# Swapping side chains on a nanobody against a LytTR regulator

The target is a LytTR family transcriptional regulator from Paenibacillus, possibly just one domain of it.

Target sequence: MVVSIIGENGLVLVKIQDIHFIECDKRKKNVLFHTSNESYHFKGTLSYWIDVLNQQGFKFKLCDRTAAVNMDNITFLDPVFSRACFEDNVGPDTKWCNMSRPKYEAIIEQFNLQNRQIQPGFN

Starting nanobody, numbered sequentially along the chain: EVQLVESGGGLVQTGGSLRLSCTASGSISSFSRMGWYRQVPGTQYELVAGISSDGQTRYEDSVKGRFTISRDNAKNTLYLQMNSLKPEDTGMYYCAGTYRNSHKLSWGQGTQVTVSS

A model of the two together, with the target as the first chain:
């Protein structure tokens, strides 16, 4: 699924598969869509975008009062900082999605179910 | 931009102890989370220990019971007390922290810890 937005240099096409997490703009009228290297602003609320994207088959899950993570893009869940990354190797330039502690616990439970698809010990 | 500077690394024998320190150019109390990573060059960074602003701590299983993370806001310093050191603890140790609204860690330049057999 691709969404076009108005960027600084005209219309930009963004693949939703490349969106790792979304969060409220501090002004509460826009949502930031985050890729590995970029951020894009969309009109609407966080709840609206979660509902729309999940109706299209994506798995965005609320991870903070103001943020939702694309469950399919998580590569590592950091229990110390309660956050997720979306690349194979952690480094100084890694972009992280921060989570509240309660939401992290729910996310890691769901993450384990999605990646195993059966009871622990099978595959 | 807040800078983090580590110190206290060195060469130590197996079973020995070291205390790492990390100082910040800005207020350490501004970080919502702080911690220590380590790396042997050419390998992935490993999270070692973390501490939240409310003082809750977490440790990687291999260091639990041997390492203690602490924070002294008055001295603007994060500490890692490392006891019962093993050769596998050898690596470059990085102090790291994040502000609540930041998607990137602030990293120090690291301090070398070498544990000889």
């Amino acid at each position: 699924m691709v969404v076009s937005i108005i960027g600084e240099n005209g219309l930009v096409l963004v693949k939703i598969q490349d969106i790792h997490f979304i969060e409220c703009d501090k002004r509460k009228k826009n949502v930031l869509f985050h890729t590995s290297n970029e951020s894009y602003h969309f009109k609407g609320t966080l709840s609206y975008w979660i509902d729309v994207l999940n109706q299209q088959g994506f798995k965005f899950k609320l991870c903070d009062r103001t943020a939702a993570v694309n469950m399919d893009n998580i590569t590592f869940l950091d229990p110390v900082f309660s956050r997720a990354c979306f690349e194979d190797n952690v480094g100084p330039d890694t972009k992280w999605c921060n989570m509240s502690r309660p939401k992290y616990e729910a996310i890691i439970e769901q993450f384990n179910l999605q990646n195993r698809q059966i009871q622990p010990g099978f595959n | 931009e807040v800078q983090l500077v580590e110190s206290g690394g060195g060469l130590v024998q197996t079973g020995g102890s070291l205390r790492l320190s990390c100082t910040a150019s800005g207020s350490i109390s501004s970080f919502s989370r702080m911690g220590w990573y380590r790396q042997v060059p050419g390998t992935q960074y490993e999270l070692v220990a973390g501490i939240s602003s409310d003082g809750q701590t977490r440790y990687e299983d291999s260091v639990k019971g041997r390492f203690t993370i602490s924070r002294d806001n008055a001295k603007n310093t994060l500490y890692l007390q490392m006891n019962s050191l093993k050769p596998e603890d050898t690596g470059m140790y990085y102090c790291a922290g994040t502000y609540r609204n930041s998607h990137k860690l602030s990293w120090g330049q690291g301090t070398q810890v070498t544990v000889s057999s």

All structures and binding outcomes here are computed, and none has been measured.

Trial 1. The binder's Arg33, in CDR1, rests against target Phe81 and hydrogen-bonds to its backbone, while Gly50, in CDR2, grazes target Val80. What is the effect of Arg33Trp/Gly50Leu on binding? Prediction: strongly negative. The variant has no reliable modelled pose, so the starting design remains the running best. Two bulky side chains may crowd the target's Val80–Phe81 loop.

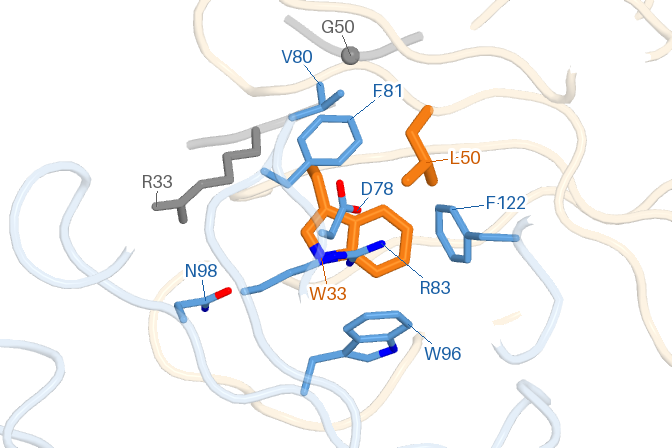
Arg33Trp/Gly50Leu near target Val80, Phe81 and Arg83, with old side chains gray, new ones orange and target residues blue. Here and below, any dashes link polar atoms that lie close in one sampled model; the text counts only contacts that most of the models share.

Trial 2. Arg33Tyr/Asn101Arg/Ser102Asn pairs a change beside target Phe81 with two in CDR3, where Asn101 brushes target Lys26 and Ser102's backbone hydrogen-bonds to target Asn98. True or false: binding changes very little. Prediction: false; it deteriorates sharply. No convincing complex emerges. An arginine near Lys26 could be repelled, though any of the swaps might be responsible.

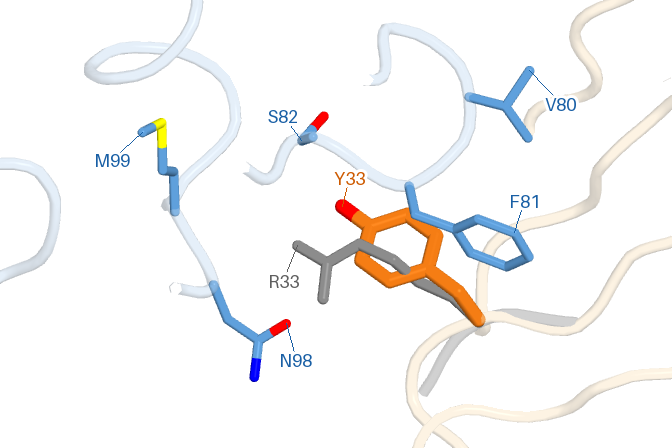
Arg33Tyr, laid onto the earlier design's pose, near target Val80, Phe81 and Ser82.

Trial 3. The binder's Met34 and Ala96 only skim target Phe81, and its Arg100 has no steady partner. Claim: Met34Thr/Ala96Gly/Arg100Phe and the running best bind about equally. True or false? Prediction: false; the variant binds much worse. Its placement is uncertain, which such faint contacts do not explain. Positions 34 and 96 usually face a nanobody's core, so the swaps may unsettle its loops.

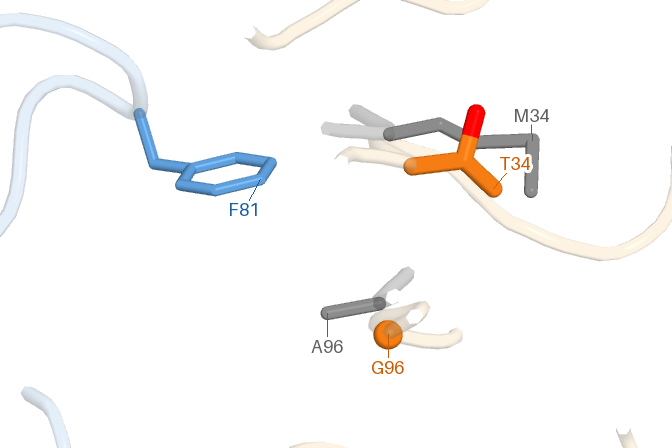
Met34Thr and Ala96Gly with target Phe81.

Trial 4. Consider Leu105Asn, at a CDR3 residue that lies against target Phe81 and Arg83. Does it raise, lower or preserve binding? Prediction: it lowers it. The model cannot settle on a pose. Asparagine probably gives up leucine's nonpolar packing without supplying a strong interaction in return.

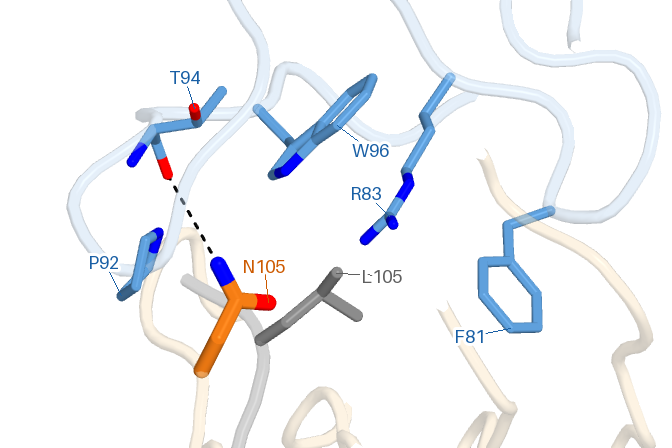
Leu105Asn near target Phe81, Arg83 and Trp96.

Trial 5. The binder's Gly35 sits at the edge of contact with target Phe81, and Ser102 makes its backbone bond to target Asn98. Where does Gly35Asp/Ser102Pro land relative to the running best? Prediction: far below it, with no trustworthy pose. Aspartate may bury a charge beside the aromatic ring, and proline could distort CDR3.

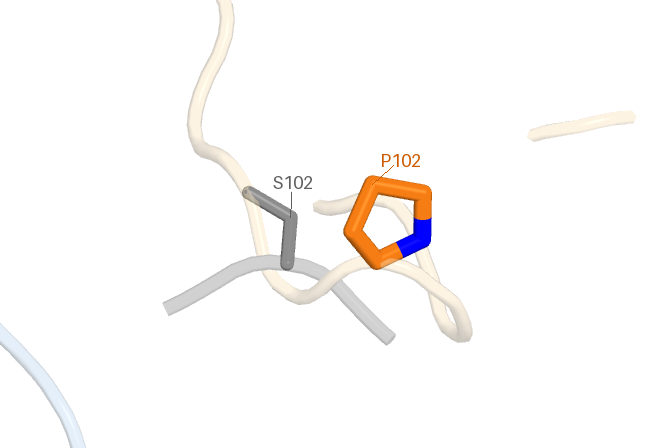
Ser102Pro, laid onto the earlier design's pose, with no target residue close enough to draw.

Trial 6. The binder's Gly50 lightly touches target Val80, while its Arg100 makes no lasting contact. With Gly50Arg/Arg100Glu, would binding get stronger? Prediction: no, it would weaken greatly. The docking is unresolved. A long, charged side chain plausibly fits poorly beside Val80, but the charge reversal at binder position 100 may also matter.

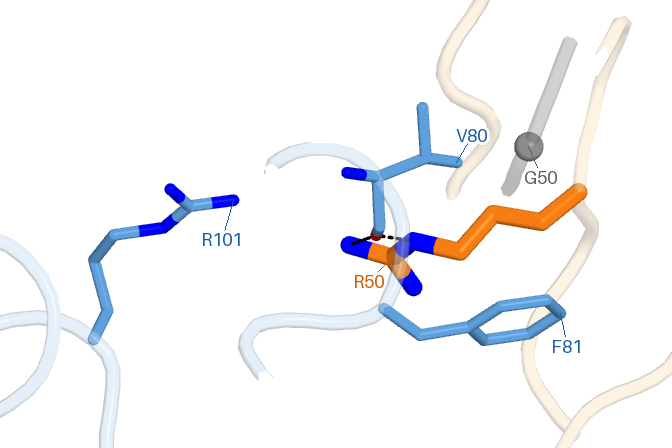
Gly50Arg near target Val80, Phe81 and Arg101.

Trial 7. In CDR3, His103 leans on target Phe21 and hydrogen-bonds to Glu23 and the Trp96 backbone. Its neighbor Lys104 touches target Asp93. What does His103Trp/Lys104Glu do to binding? Prediction: the effect is strongly negative. No dependable pose is found. Tryptophan may be too large for the histidine's site, and glutamate would put a like charge near Asp93.

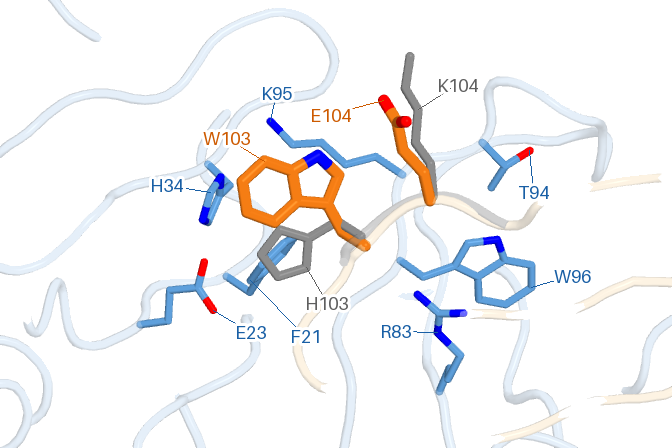
His103Trp/Lys104Glu near target Phe21, Glu23, Lys95 and Trp96.

Trial 8. Met34Arg/Leu105Ile replaces one binder residue that brushes target Phe81 and another that presses on Phe81 and Arg83. True or false: this makes little difference to binding. Prediction: false; binding falls steeply. The complex is poorly defined. Arginine could disrupt the nanobody's core, and isoleucine's branch near the backbone may pack differently from leucine.

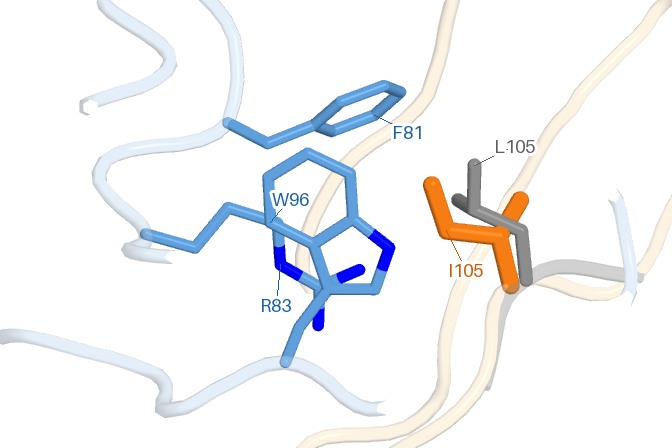
Leu105Ile near target Phe81, Arg83 and Trp96.

Trial 9. The binder's Asn101 just reaches target Lys26, and His103 engages target Phe21, Glu23 and Trp96. Claim: Asn101Gln/His103Met binds about as well as the running best. True or false? Prediction: false; it binds worse. There is no firm pose to inspect, but methionine cannot reproduce histidine's side-chain hydrogen bonds, a likely cost.

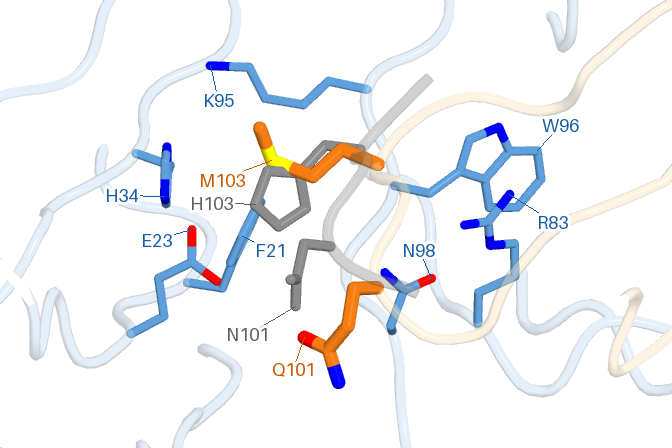
Asn101Gln/His103Met near target Phe21, Glu23 and Trp96.

Trial 10. Consider Arg33Leu/Leu105Val. Both original binder residues contact target Phe81, and Leu105 also meets Arg83. Is binding raised, lowered or preserved? Prediction: lowered, by a wide margin. The variant finds no clear seat on the target. Losing the polar group at 33 and shortening the side chain at 105 may both loosen the fit.

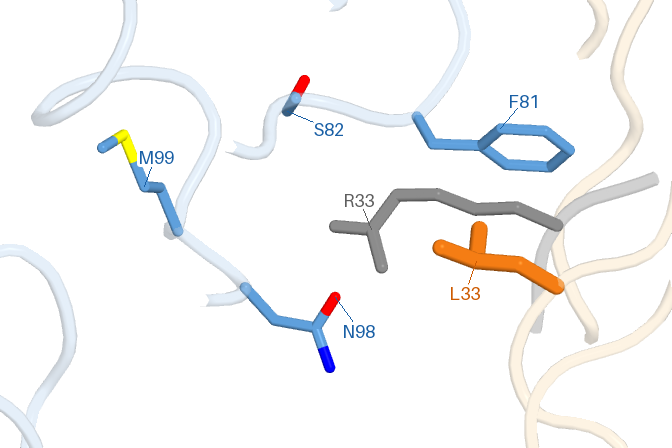
Arg33Leu near target Phe81, Ser82, Asn98 and Met99.

Trial 11. The binder's Lys104 rests against target Asp93. Where does Lys104His land relative to the running best? Prediction: above it, and it becomes the running best. Histidine keeps the Asp93 contact and adds one with target Lys95. Elsewhere, binder Thr98 gains a hydrogen bond to target Arg83, while binder Gln44 loses one to the target's Asp88 backbone. A mostly neutral ring probably sits more comfortably beside Lys95 than another positive charge does.

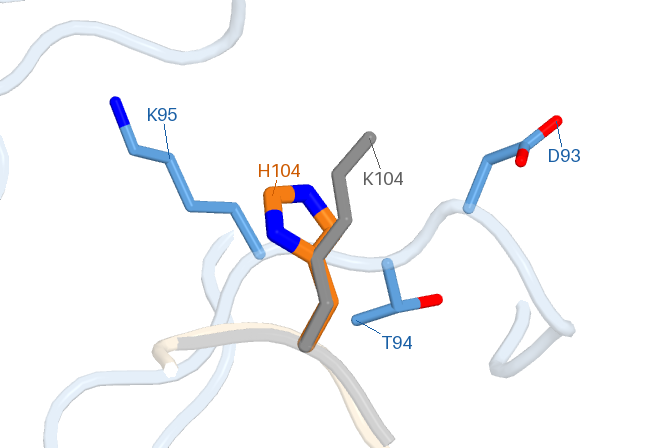
Lys104His with target Asp93, Thr94 and Lys95.

Trial 12. The binder's Ser102 now makes backbone hydrogen bonds to target Arg83 and Asn98, and Leu105 still lies on Phe81 and Arg83. Would Ser102Glu/Leu105Val strengthen binding? Prediction: no, it would weaken it. Glu102 keeps only the Asn98 bond, and Val105 merely skims target Arg83, Pro92 and Trp96. Valine looks too short to replace leucine, and new contacts from binder Tyr37 and Arg58 apparently do not compensate.

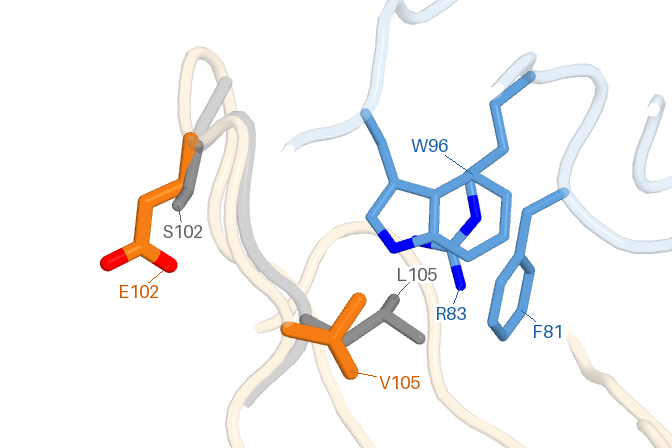
Ser102Glu/Leu105Val near target Phe81, Arg83 and Trp96.

Trial 13. In CDR2, Gly50 and Ile51 graze target Val80, and Tyr59 brushes the target's tail, Gly121 to Asn123. What is the effect of Gly50Pro/Ile51Met/Tyr59Asp? Prediction: strongly negative for binding, with no credible pose. Such light contacts say little about why, though proline could deform the strand leading into CDR2.

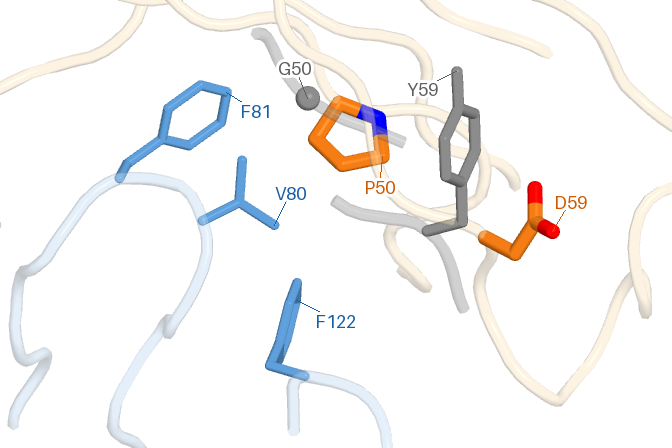
Gly50Pro and Tyr59Asp with target Val80, Phe81 and Phe122.

Trial 14. The binder's Ser30 has no steady contact, Arg33 touches and hydrogen-bonds to target Phe81, and Leu105 lies against Phe81 and Arg83. True or false: Ser30Ile/Arg33Gln/Leu105Asp changes binding very little. Prediction: false; binding improves greatly, and all three swaps enter the running best. Asp105 forms a salt bridge with Arg83, Gln33 stays against Phe81 without the hydrogen bond, and Ile30 makes no steady contact. Binder Tyr37 gains a hydrogen bond to Arg83 as Thr98 loses its own. The new charge pair is an appealing explanation, but this trial cannot divide the credit.

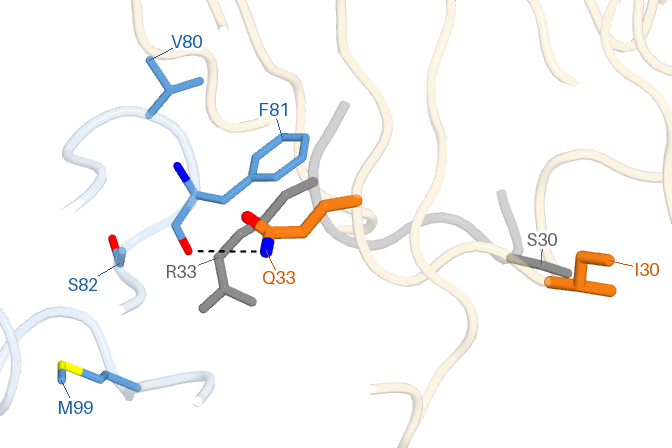
Ser30Ile and Arg33Gln with target Val80, Phe81, Ser82 and Met99.

Trial 15. The binder's His103 still contacts target Phe21 and hydrogen-bonds to Glu23 and Trp96. Claim: His103Phe and the running best bind about equally. True or false? Prediction: false; the variant binds far worse. Phenylalanine nestles against target Phe21, His34 and Lys95 and keeps the backbone-to-backbone bond with Trp96, but loses the Glu23 bond and the second bond to Trp96. Extra packing seems a poor substitute for histidine's polar nitrogens.

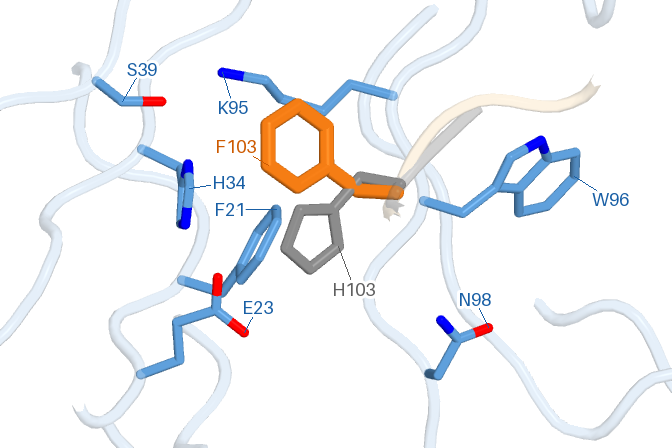
His103Phe near target Phe21, Glu23, His34, Lys95 and Trp96.

Trial 16. Consider Met34Ile/Thr57Ala. The binder's Met34 hardly reaches target Phe81, and Thr57, in CDR2, has no steady partner. Does the pair raise, lower or preserve binding? Prediction: it raises it, and both swaps join the running best. Neither new residue adds a contact, but binder Ser52 now rests on Phe81. The benefit may be indirect, through a small shift in the loops.

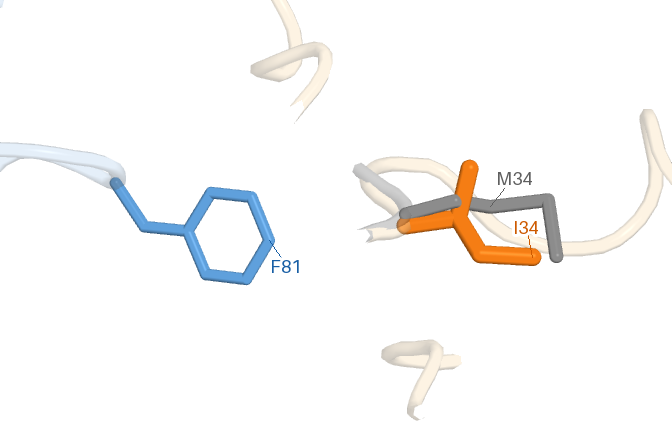
Met34Ile with target Phe81.

Trial 17. With binder Ser52 against target Phe81 and His103 among target Phe21, Glu23 and Trp96, where does Ser52Met/His103Lys land? Prediction: far below the running best. Met52 still touches Phe81, and Lys103 forms a salt bridge with Glu23. However, one bond to Trp96 disappears, as does binder Ser102's bond to target Asn98. A flexible lysine may hold CDR3 less precisely than histidine, although Met52 could share the blame.

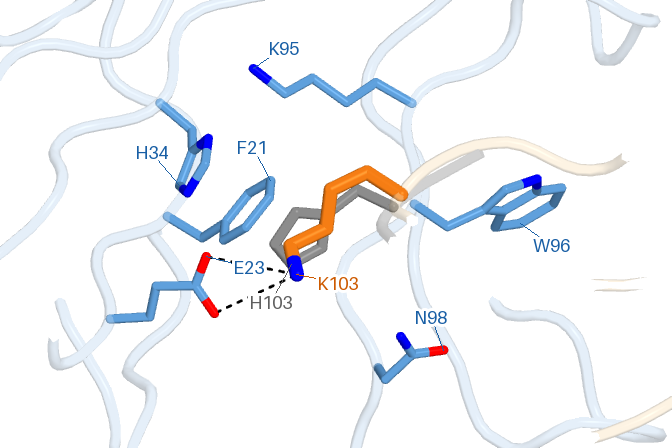
His103Lys near target Phe21, Glu23, Trp96 and Asn98.

Trial 18. The binder's Asp105 makes a salt bridge with target Arg83. Would Asp105Pro make binding stronger? Prediction: no, much weaker. Proline touches target Trp96 instead, and binder Ser52 leaves Phe81, though Gln33 gains a bond to that residue's backbone. This single swap suggests that the salt bridge matters, but proline's rigid backbone may add its own penalty.

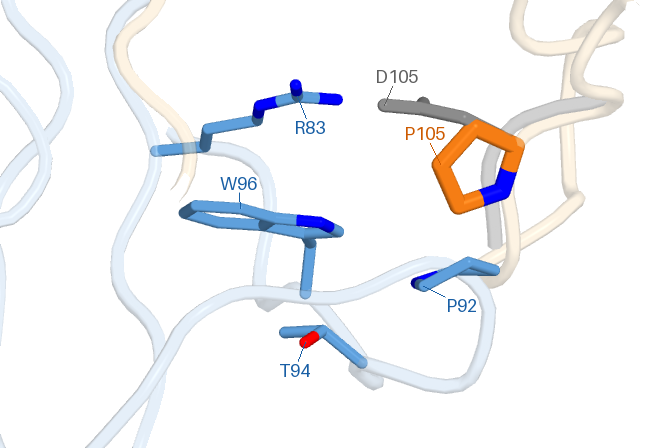
Asp105Pro near target Arg83, Pro92, Thr94 and Trp96.

Trial 19. The binder's Ile34 skims target Phe81, Thr98 skims target Arg83, and Asp105 pairs with Arg83's charge. What effect does Ile34Met/Thr98Gln/Asp105Leu have on binding? Prediction: a strongly negative one. Gln98 hydrogen-bonds to target Arg83 and Asn98, Leu105 lies against Arg83, and Met34 stays peripheral. The salt bridge and binder Ser52's contact with Phe81 are gone. Neutral contacts seem unable to replace the charge pair, though the reversion at 34 may contribute.

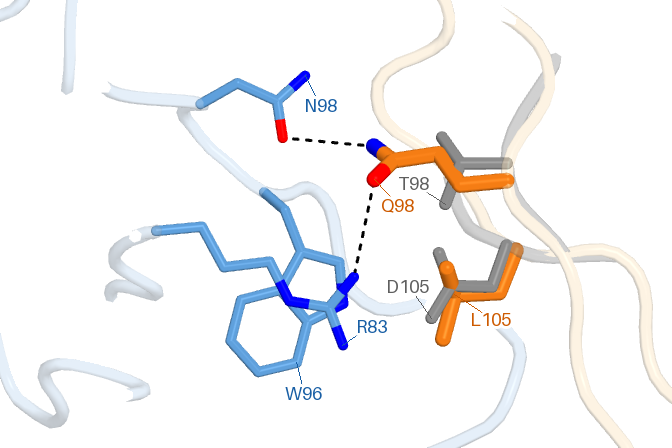
Thr98Gln and Asp105Leu with target Arg83, Trp96 and Asn98.

The best design overall comes from trial 16 and carries Ser30Ile/Arg33Gln/Met34Ile/Thr57Ala/Lys104His/Leu105Asp. It is predicted to bind far better than the starting nanobody, with a confidently modelled interface.

Final sequence: EVQLVESGGGLVQTGGSLRLSCTASGSISIFSQIGWYRQVPGTQYELVAGISSDGQARYEDSVKGRFTISRDNAKNTLYLQMNSLKPEDTGMYYCAGTYRNSHHDSWGQGTQVTVSS

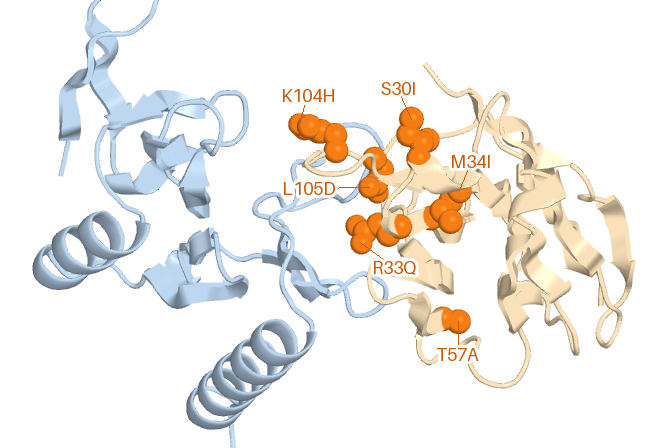
The whole final complex, with the target pale blue, the binder pale orange and side chains that differ from the start as orange spheres.

So what does this target want? In CDR3, the predictions favor histidine at 103, compact and polar enough to lie on target Phe21 while bonding to Glu23 and Trp96. They also favor histidine over lysine at 104, beside target Lys95, and aspartate at 105, facing target Arg83. Ser102 holds target Asn98 through its backbone.

Around target Val80 and Phe81, the favored binder has modest side chains: Gln33, Gly35, Gly50 and Ser52, with a nonpolar Ile34 behind them. The framework contributes too, although no trial varies these contacts. Binder Leu47 meets Val80 and Phe81, Tyr37 bonds to Arg83, Gln44 bonds to Asp88 and Asn89, and the aromatic Tyr45 and Trp107 cover Gly91 and Pro92.

The predictions argue against replacing the binder's His103 or giving up the negative charge at 105. More tentatively, since those swaps come in groups, they disfavor aromatics at 33, polar residues at 34, charge at 35, bulk at 50, and proline at 50 or 102.